The target is a SnoaL-like polyketide cyclase from Actinomycetes.

Target sequence: MIKDVVKRFYDEVLNVGDLDVADEIVGPEFAPRGGSVRGPEALKQTARYLRNAIPDLRFDIEDLIAEGDRVAIRWTLRGTHEGDFFGFPATGRPLEVRACVVFRLEDGKVAEIWPVIDSSSLPRAA

Starting binder: MSVLRDLLEAFLRGDDEEVEEILEKNPHYEEYFIRFYIGYNFMGFSEEDLREMLEEFEEEEEEAQ

Every structure and outcome here is a computed prediction, with no experimental measurement behind it.

Is binding diminished with arginine in place of Ile38, serine in place of Asn41 and histidine in place of Glu56? On the target, Ile38 touches Gln45, Thr46, Tyr49 and Phe86, Asn41 hydrogen-bonds to Pro32, and Glu56 meets Gly87 and Pro89.

Prediction: Yes, diminished, so the starting binder remains the parent sequence. Arg38 loses target Gln45 and Thr46, perhaps fitting less snugly than compact, nonpolar isoleucine.

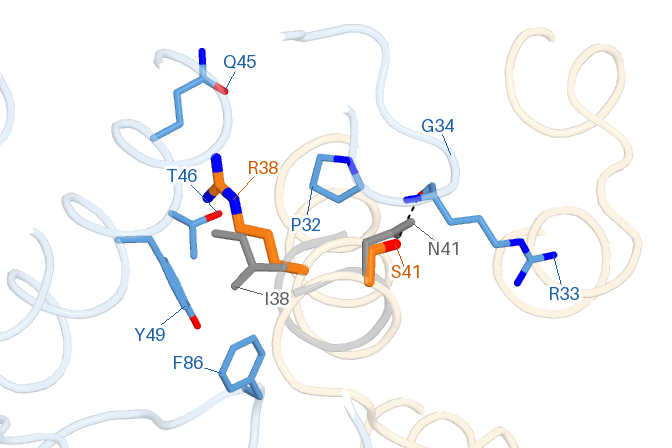
Arginine and serine (orange) in place of Ile38 and Asn41 (gray), with target Pro32, Thr46 and Tyr49 (blue). Here and below, any dashes link polar atoms that lie close in one sampled model; the description keeps to bonds found in a majority of the models.

Does the binder attach better with glycine in place of Asn41, lysine in place of Glu56 and arginine in place of Glu60, which only grazes target Gly87?

Prediction: No, it attaches less well. Arg60 forms a salt bridge with target Asp84, but Gly41 has no side chain to hold Pro32 and may loosen binder helix 3.

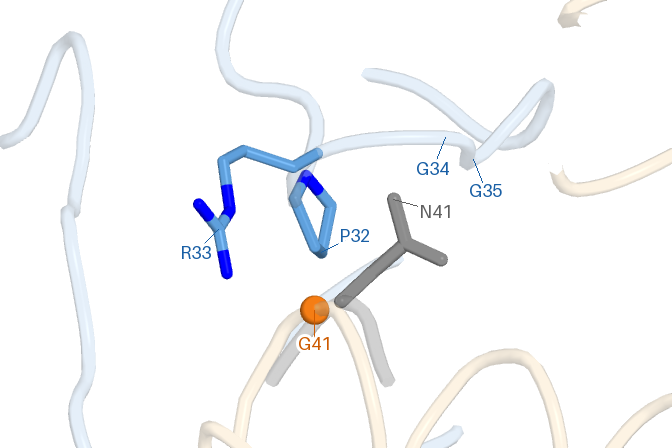
Glycine in place of Asn41, beside target Pro32 and Arg33.

Would alanine in place of Gly39, glutamine in place of Met53 and asparagine in place of Phe57 be a step backward? Gly39 skims target Phe86, while the other two, in helix 4, cover the target loop from Phe86 to Phe88.

Prediction: Yes, binding worsens. Ala39 reaches Phe86, but both polar replacements leave it, suggesting that this ring prefers hydrophobic cover.

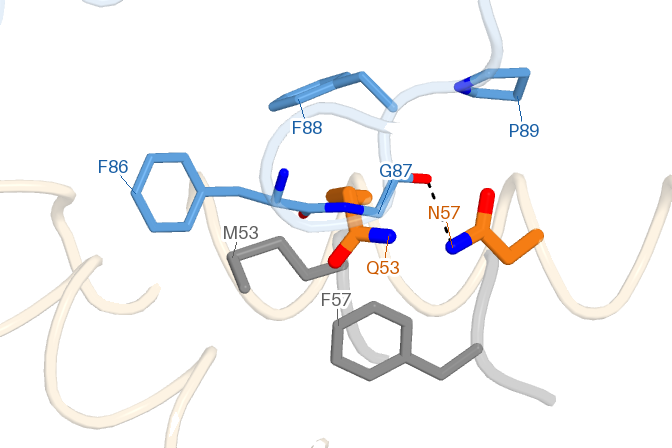
Glutamine and asparagine in place of Met53 and Phe57, near target Phe86 and Phe88.

Is binding better with isoleucine in place of Tyr37, leucine in place of Tyr40 and leucine in place of Asp49? Tyr37 hydrogen-bonds to target Ser36 and Val37, Tyr40 to Arg33, and Asp49 to Ser119 while also pairing with Arg124.

Prediction: No, worse. The replacements touch target Gly35, Arg33 and Leu122, but those polar links vanish, which may explain the decline.

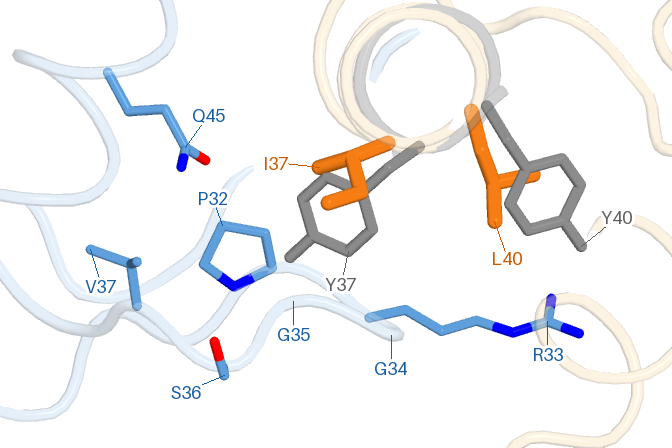
Isoleucine and leucine in place of Tyr37 and Tyr40, along target Pro32 to Val37.

How does binding change with lysine in place of Arg35, tyrosine in place of Gly39 and tyrosine in place of Asp49? Arg35 lies against target Tyr49 and Phe86 and pairs with Asp84.

Prediction: It erodes. Lys35 keeps the salt bridge and Tyr39 reaches target Phe85 and Phe86, but position 49 loses its polar links. The binder shifts, possibly to accommodate the added bulk.

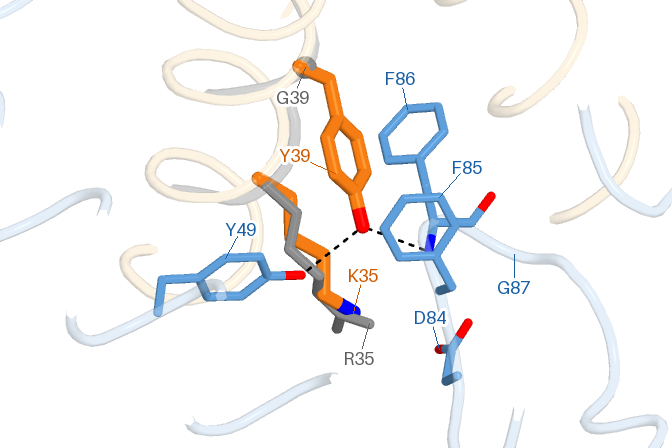
Lysine and tyrosine in place of Arg35 and Gly39, near target Asp84 and Phe86.

Is binding diminished in the mutant with isoleucine in place of Phe11, alanine in place of Asp16 and methionine in place of Ile34? None of the originals touches the target consistently.

Prediction: No, it is enhanced, and this mutant becomes the parent sequence. Met34 reaches target Gln45 and Tyr49, Ala16 meets Gly35, and binder Glu20 hydrogen-bonds to target Ser36. The broader interface probably helps, though no single substitution can be credited.

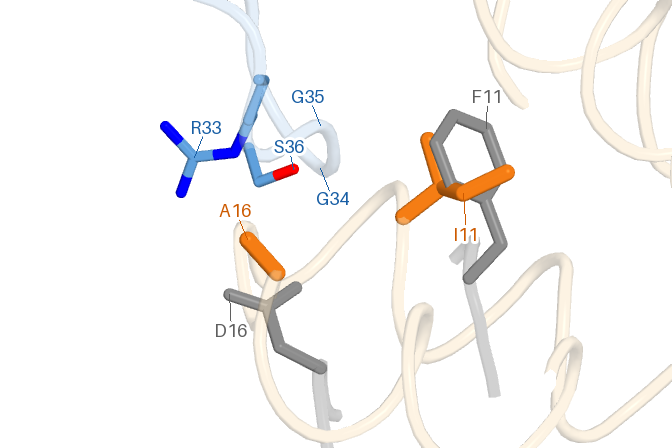
Alanine and isoleucine in place of Asp16 and Phe11, beside target Arg33 to Ser36.

Does the binder attach better with isoleucine in place of Tyr37, alanine in place of Gly39 and arginine in place of Glu56? Tyr37 now lies along target Pro32 to Gly35, Gly39 still skims Phe86, and Glu56 has no lasting partner.

Prediction: Yes, it attaches better, and all three are kept. Ala39 rests on target Phe86, while Arg56 hydrogen-bonds to that residue's backbone and lies over Gly87 and Phe88. Ile37 and Ala39 also occur in poorer mutants, so context appears to matter.

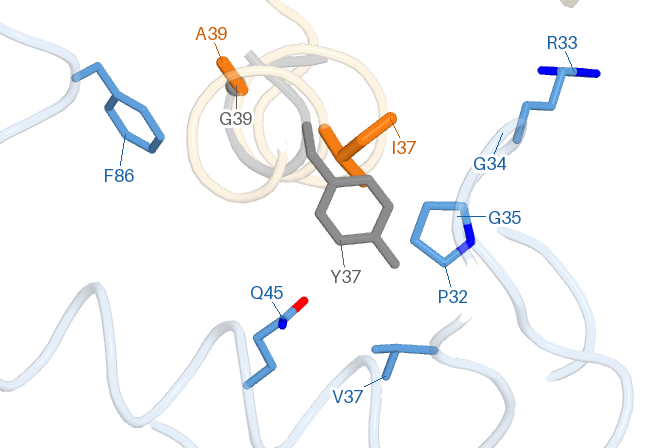
Isoleucine and alanine in place of Tyr37 and Gly39, with target Pro32 and Phe86.

Would glutamate in place of Met34, leucine in place of Asp49 and leucine in place of Met53 be a step backward? Met34 touches target Gln45 and Tyr49, Asp49 bonds to Ser119, and Met53 covers Phe86.

Prediction: Yes, binding worsens. Leu53 still covers Phe86, so the likelier costs are Glu34 leaving target Tyr49 and Leu49 losing the hydrogen bond.

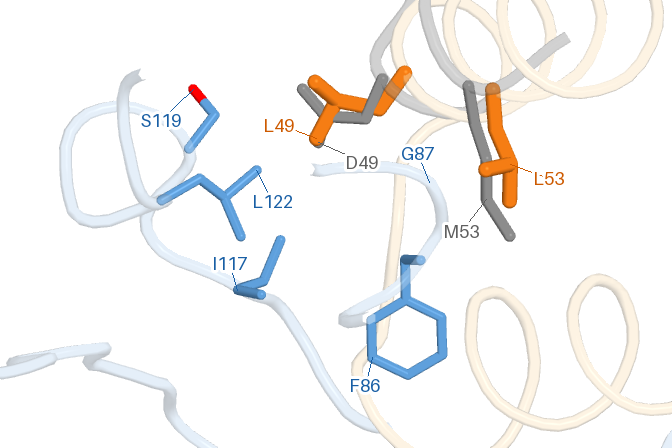
Leucines in place of Asp49 and Met53, near target Ser119 and Phe86.

Is binding better with glutamate in place of Ile37, valine in place of Asn41 and valine in place of Arg56? The first two touch target Pro32, and Arg56 holds the Phe86 backbone.

Prediction: No, worse. Glu37 meets target Gly35 and Val41 keeps Pro32, but Val56 loses the backbone hydrogen bond. That loss may help outweigh new salt bridges to target Arg124.

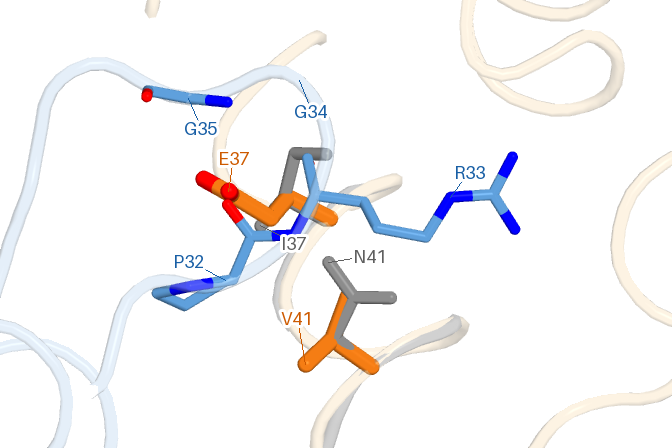
Valine and glutamate in place of Asn41 and Ile37, beside target Pro32 to Gly35.

What happens to binding with histidine in place of Met34 and phenylalanine in place of Asp49, the partners of target Tyr49 and Ser119?

Prediction: It erodes sharply. His34 only brushes target Gln45, and Phe49 touches Ser119 and Leu122 without a hydrogen bond. The lost packing and lost bond plausibly both contribute.

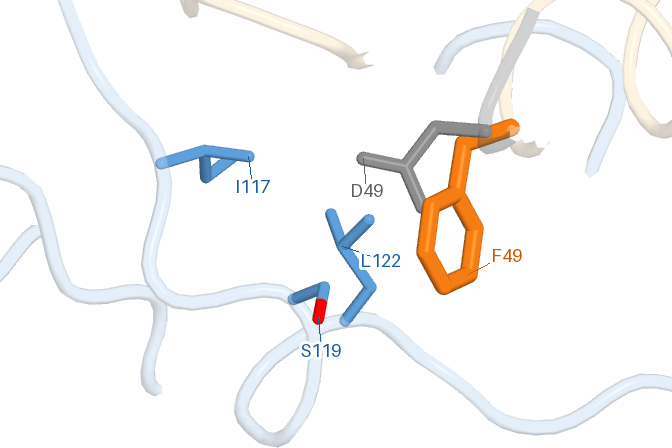
Phenylalanine in place of Asp49, near target Ser119 and Leu122.

Is binding diminished with alanine in place of Phe33 and glutamate in place of Asp49? Phe33 leans on target Gly34 and Gly35, while Asp49 bonds to Ser119.

Prediction: No, it is enhanced, giving a new parent sequence. Ala33 loses contact, but Glu49 keeps the hydrogen bond and also nestles against target Ser119 and Leu122. Its extra methylene may improve the reach, although removing the Phe33 ring could also contribute.

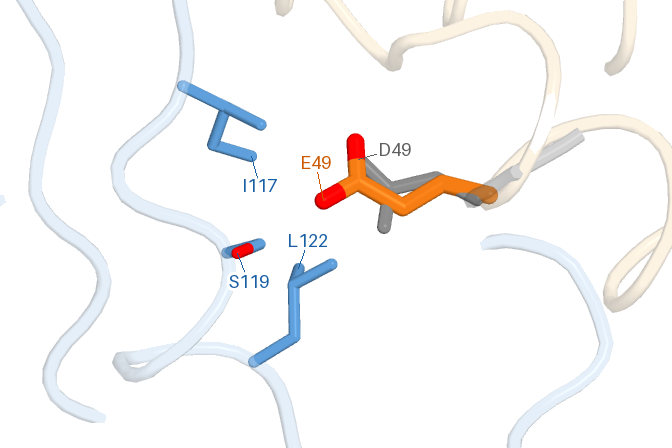
Glutamate in place of Asp49, near target Ser119 and Leu122.

Does the binder attach better with methionine in place of Ile38, glutamate in place of Asn41 and leucine in place of Gly44? Ile38 touches target Thr46, Tyr49 and Phe86, while Asn41 and Gly44 hydrogen-bond to the target backbone at Arg33 and Ile117.

Prediction: No, far less well. No reliable bound arrangement emerges, so contacts cannot explain why. One possibility is that the binder loop needs a backbone shape that suits glycine.

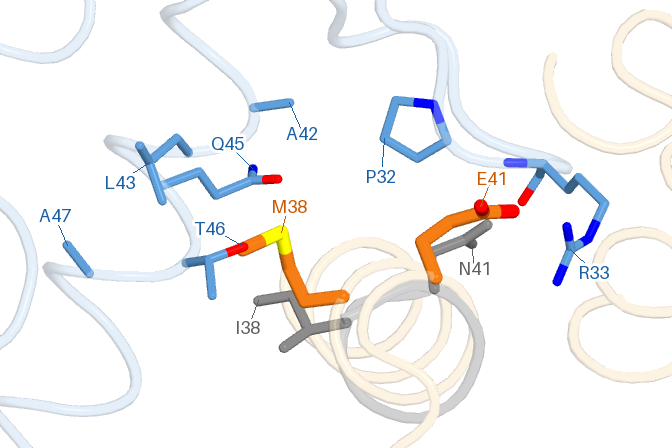
Glutamate and methionine in place of Asn41 and Ile38, overlaid on the parent's pose near target Pro32 and Thr46.

Would arginine in place of both Glu18 and Glu24 be a step backward? Both sit in helix 2, without regular target contact.

Prediction: No, more like standing still, and the parent sequence stays. Neither arginine engages the target, which probably explains why reversing these charges matters little.

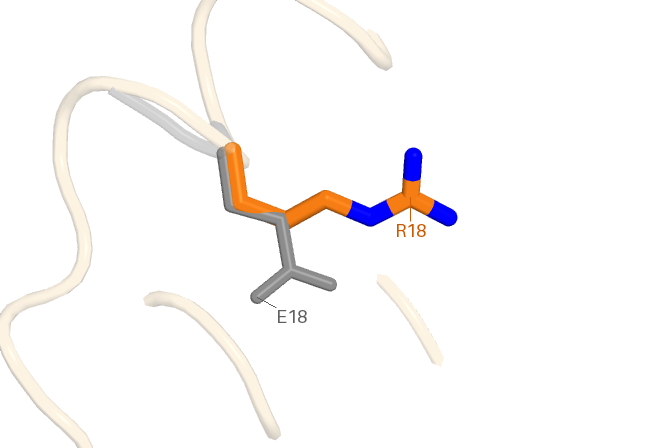
Arginine in place of Glu18, with no target residue near enough to show.

Is binding better with leucine in place of Arg35, leucine in place of Ile38 and isoleucine in place of Phe57? Arg35 pairs with target Asp84, Ile38 touches Thr46, Tyr49 and Phe86, and Phe57 meets Gly87.

Prediction: No, far worse. The binder shifts: Leu35 meets target Phe85 and Phe86, Leu38 scarcely reaches Leu50, and Ile57 loses contact. Hydrophobicity alone seems unable to replace the original charge and shapes.

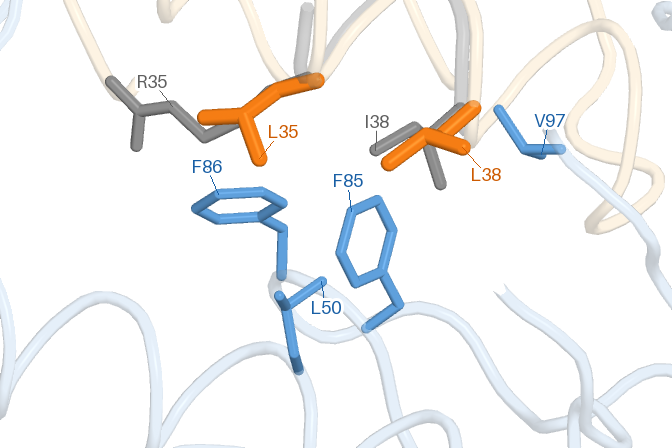
Leucines in place of Ile38 and Arg35, with the parent overlaid on the new pose near target Leu50, Phe85 and Phe86.

How does binding respond to threonine in place of Ile38, lysine in place of Phe57 and serine in place of Glu60? Their target neighbors include Thr46, Gly87 and the like-charged Asp84, respectively.

Prediction: It erodes sharply. Thr38 gains target Leu50 but loses Thr46, and neither Lys57 nor Ser60 finds a partner. Poorer nonpolar packing probably outweighs any relief of charge repulsion.

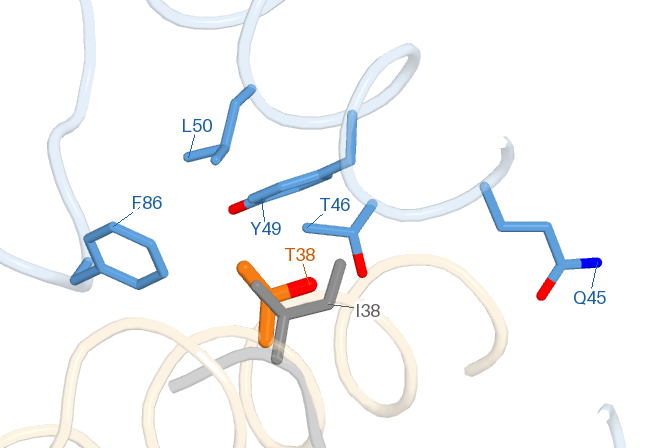
Threonine in place of Ile38, among target Thr46, Tyr49, Leu50 and Phe86.

Is binding diminished with valine in place of Ile11, phenylalanine in place of Ile37 and alanine in place of Glu63? Ile11 brushes target Arg33 and Gly34, Ile37 rests on Gly34 and Gly35, and Glu63 has no regular partner.

Prediction: Yes, diminished. Phe37 touches target Pro32 and Gly35, and binder Glu20 loses its bond to target Ser36. The contacts offer no firm cause.

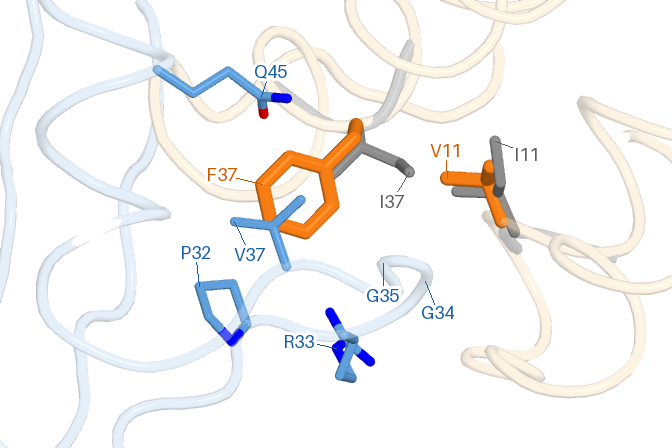
Phenylalanine and valine in place of Ile37 and Ile11, beside target Pro32 to Gly35.

Does the binder attach better with leucine in place of Ala16, tyrosine in place of Met43 and methionine in place of Phe45? Ala16 touches target Gly34, Met43 sits among Leu50, Trp75, Phe86 and Ile117, and Phe45 meets Phe86, Ile117 and Leu122.

Prediction: No, far less well. Tyr43 adds target Leu77 and Phe85 and a backbone bond to Ile117, but binder Gly44 loses its own bond there and Met45 leaves Ile117. The bulkier tyrosine may displace the binder loop.

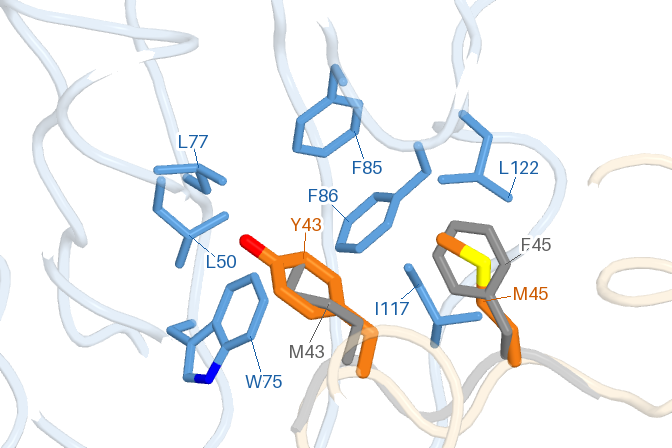
Tyrosine and methionine in place of Met43 and Phe45, among target Trp75, Phe86 and Ile117.

The best design carries Ile11, Ala16, Ala33, Met34, Ile37, Ala39, Glu49 and Arg56, and is predicted to bind far better than the starting binder.

Final sequence: MSVLRDLLEAILRGDAEEVEEILEKNPHYEEYAMRFIIAYNFMGFSEEELREMLERFEEEEEEAQ

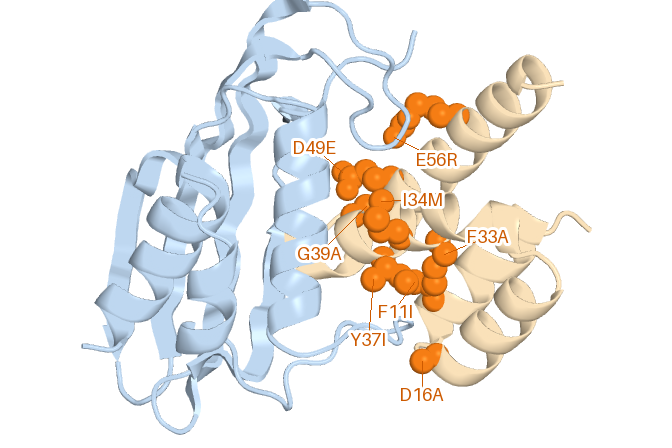
The final complex, with the target pale blue, the binder pale orange and substituted side chains as orange spheres.

What does this target want? The predictions favor a closely fitted hydrophobic core on helix 3 and the following loop: Met34 and branched Ile38 against target Tyr49, small Ala39 against Phe86, and Met43 and Phe45 around Phe86 and Ile117. Binder Phe42, never substituted, sits among target Phe9, Phe30, Leu43 and Ile113. Nonpolar Met53 and Phe57 on helix 4 cover target Phe86 and Gly87.

Around that core they favor specific polar links to the target: Arg35 to Asp84, Glu49 to Ser119, Glu20 to Ser36, and Asn41, Gly44 and Arg56 to its backbone. Because the substitutions come in groups, each preference is an inference. The predictions argue against replacing binder Ile38 or Asn41, adding bulk at 43 or 44, placing polar side chains at 34 or 57, and giving up the carboxylate at 49.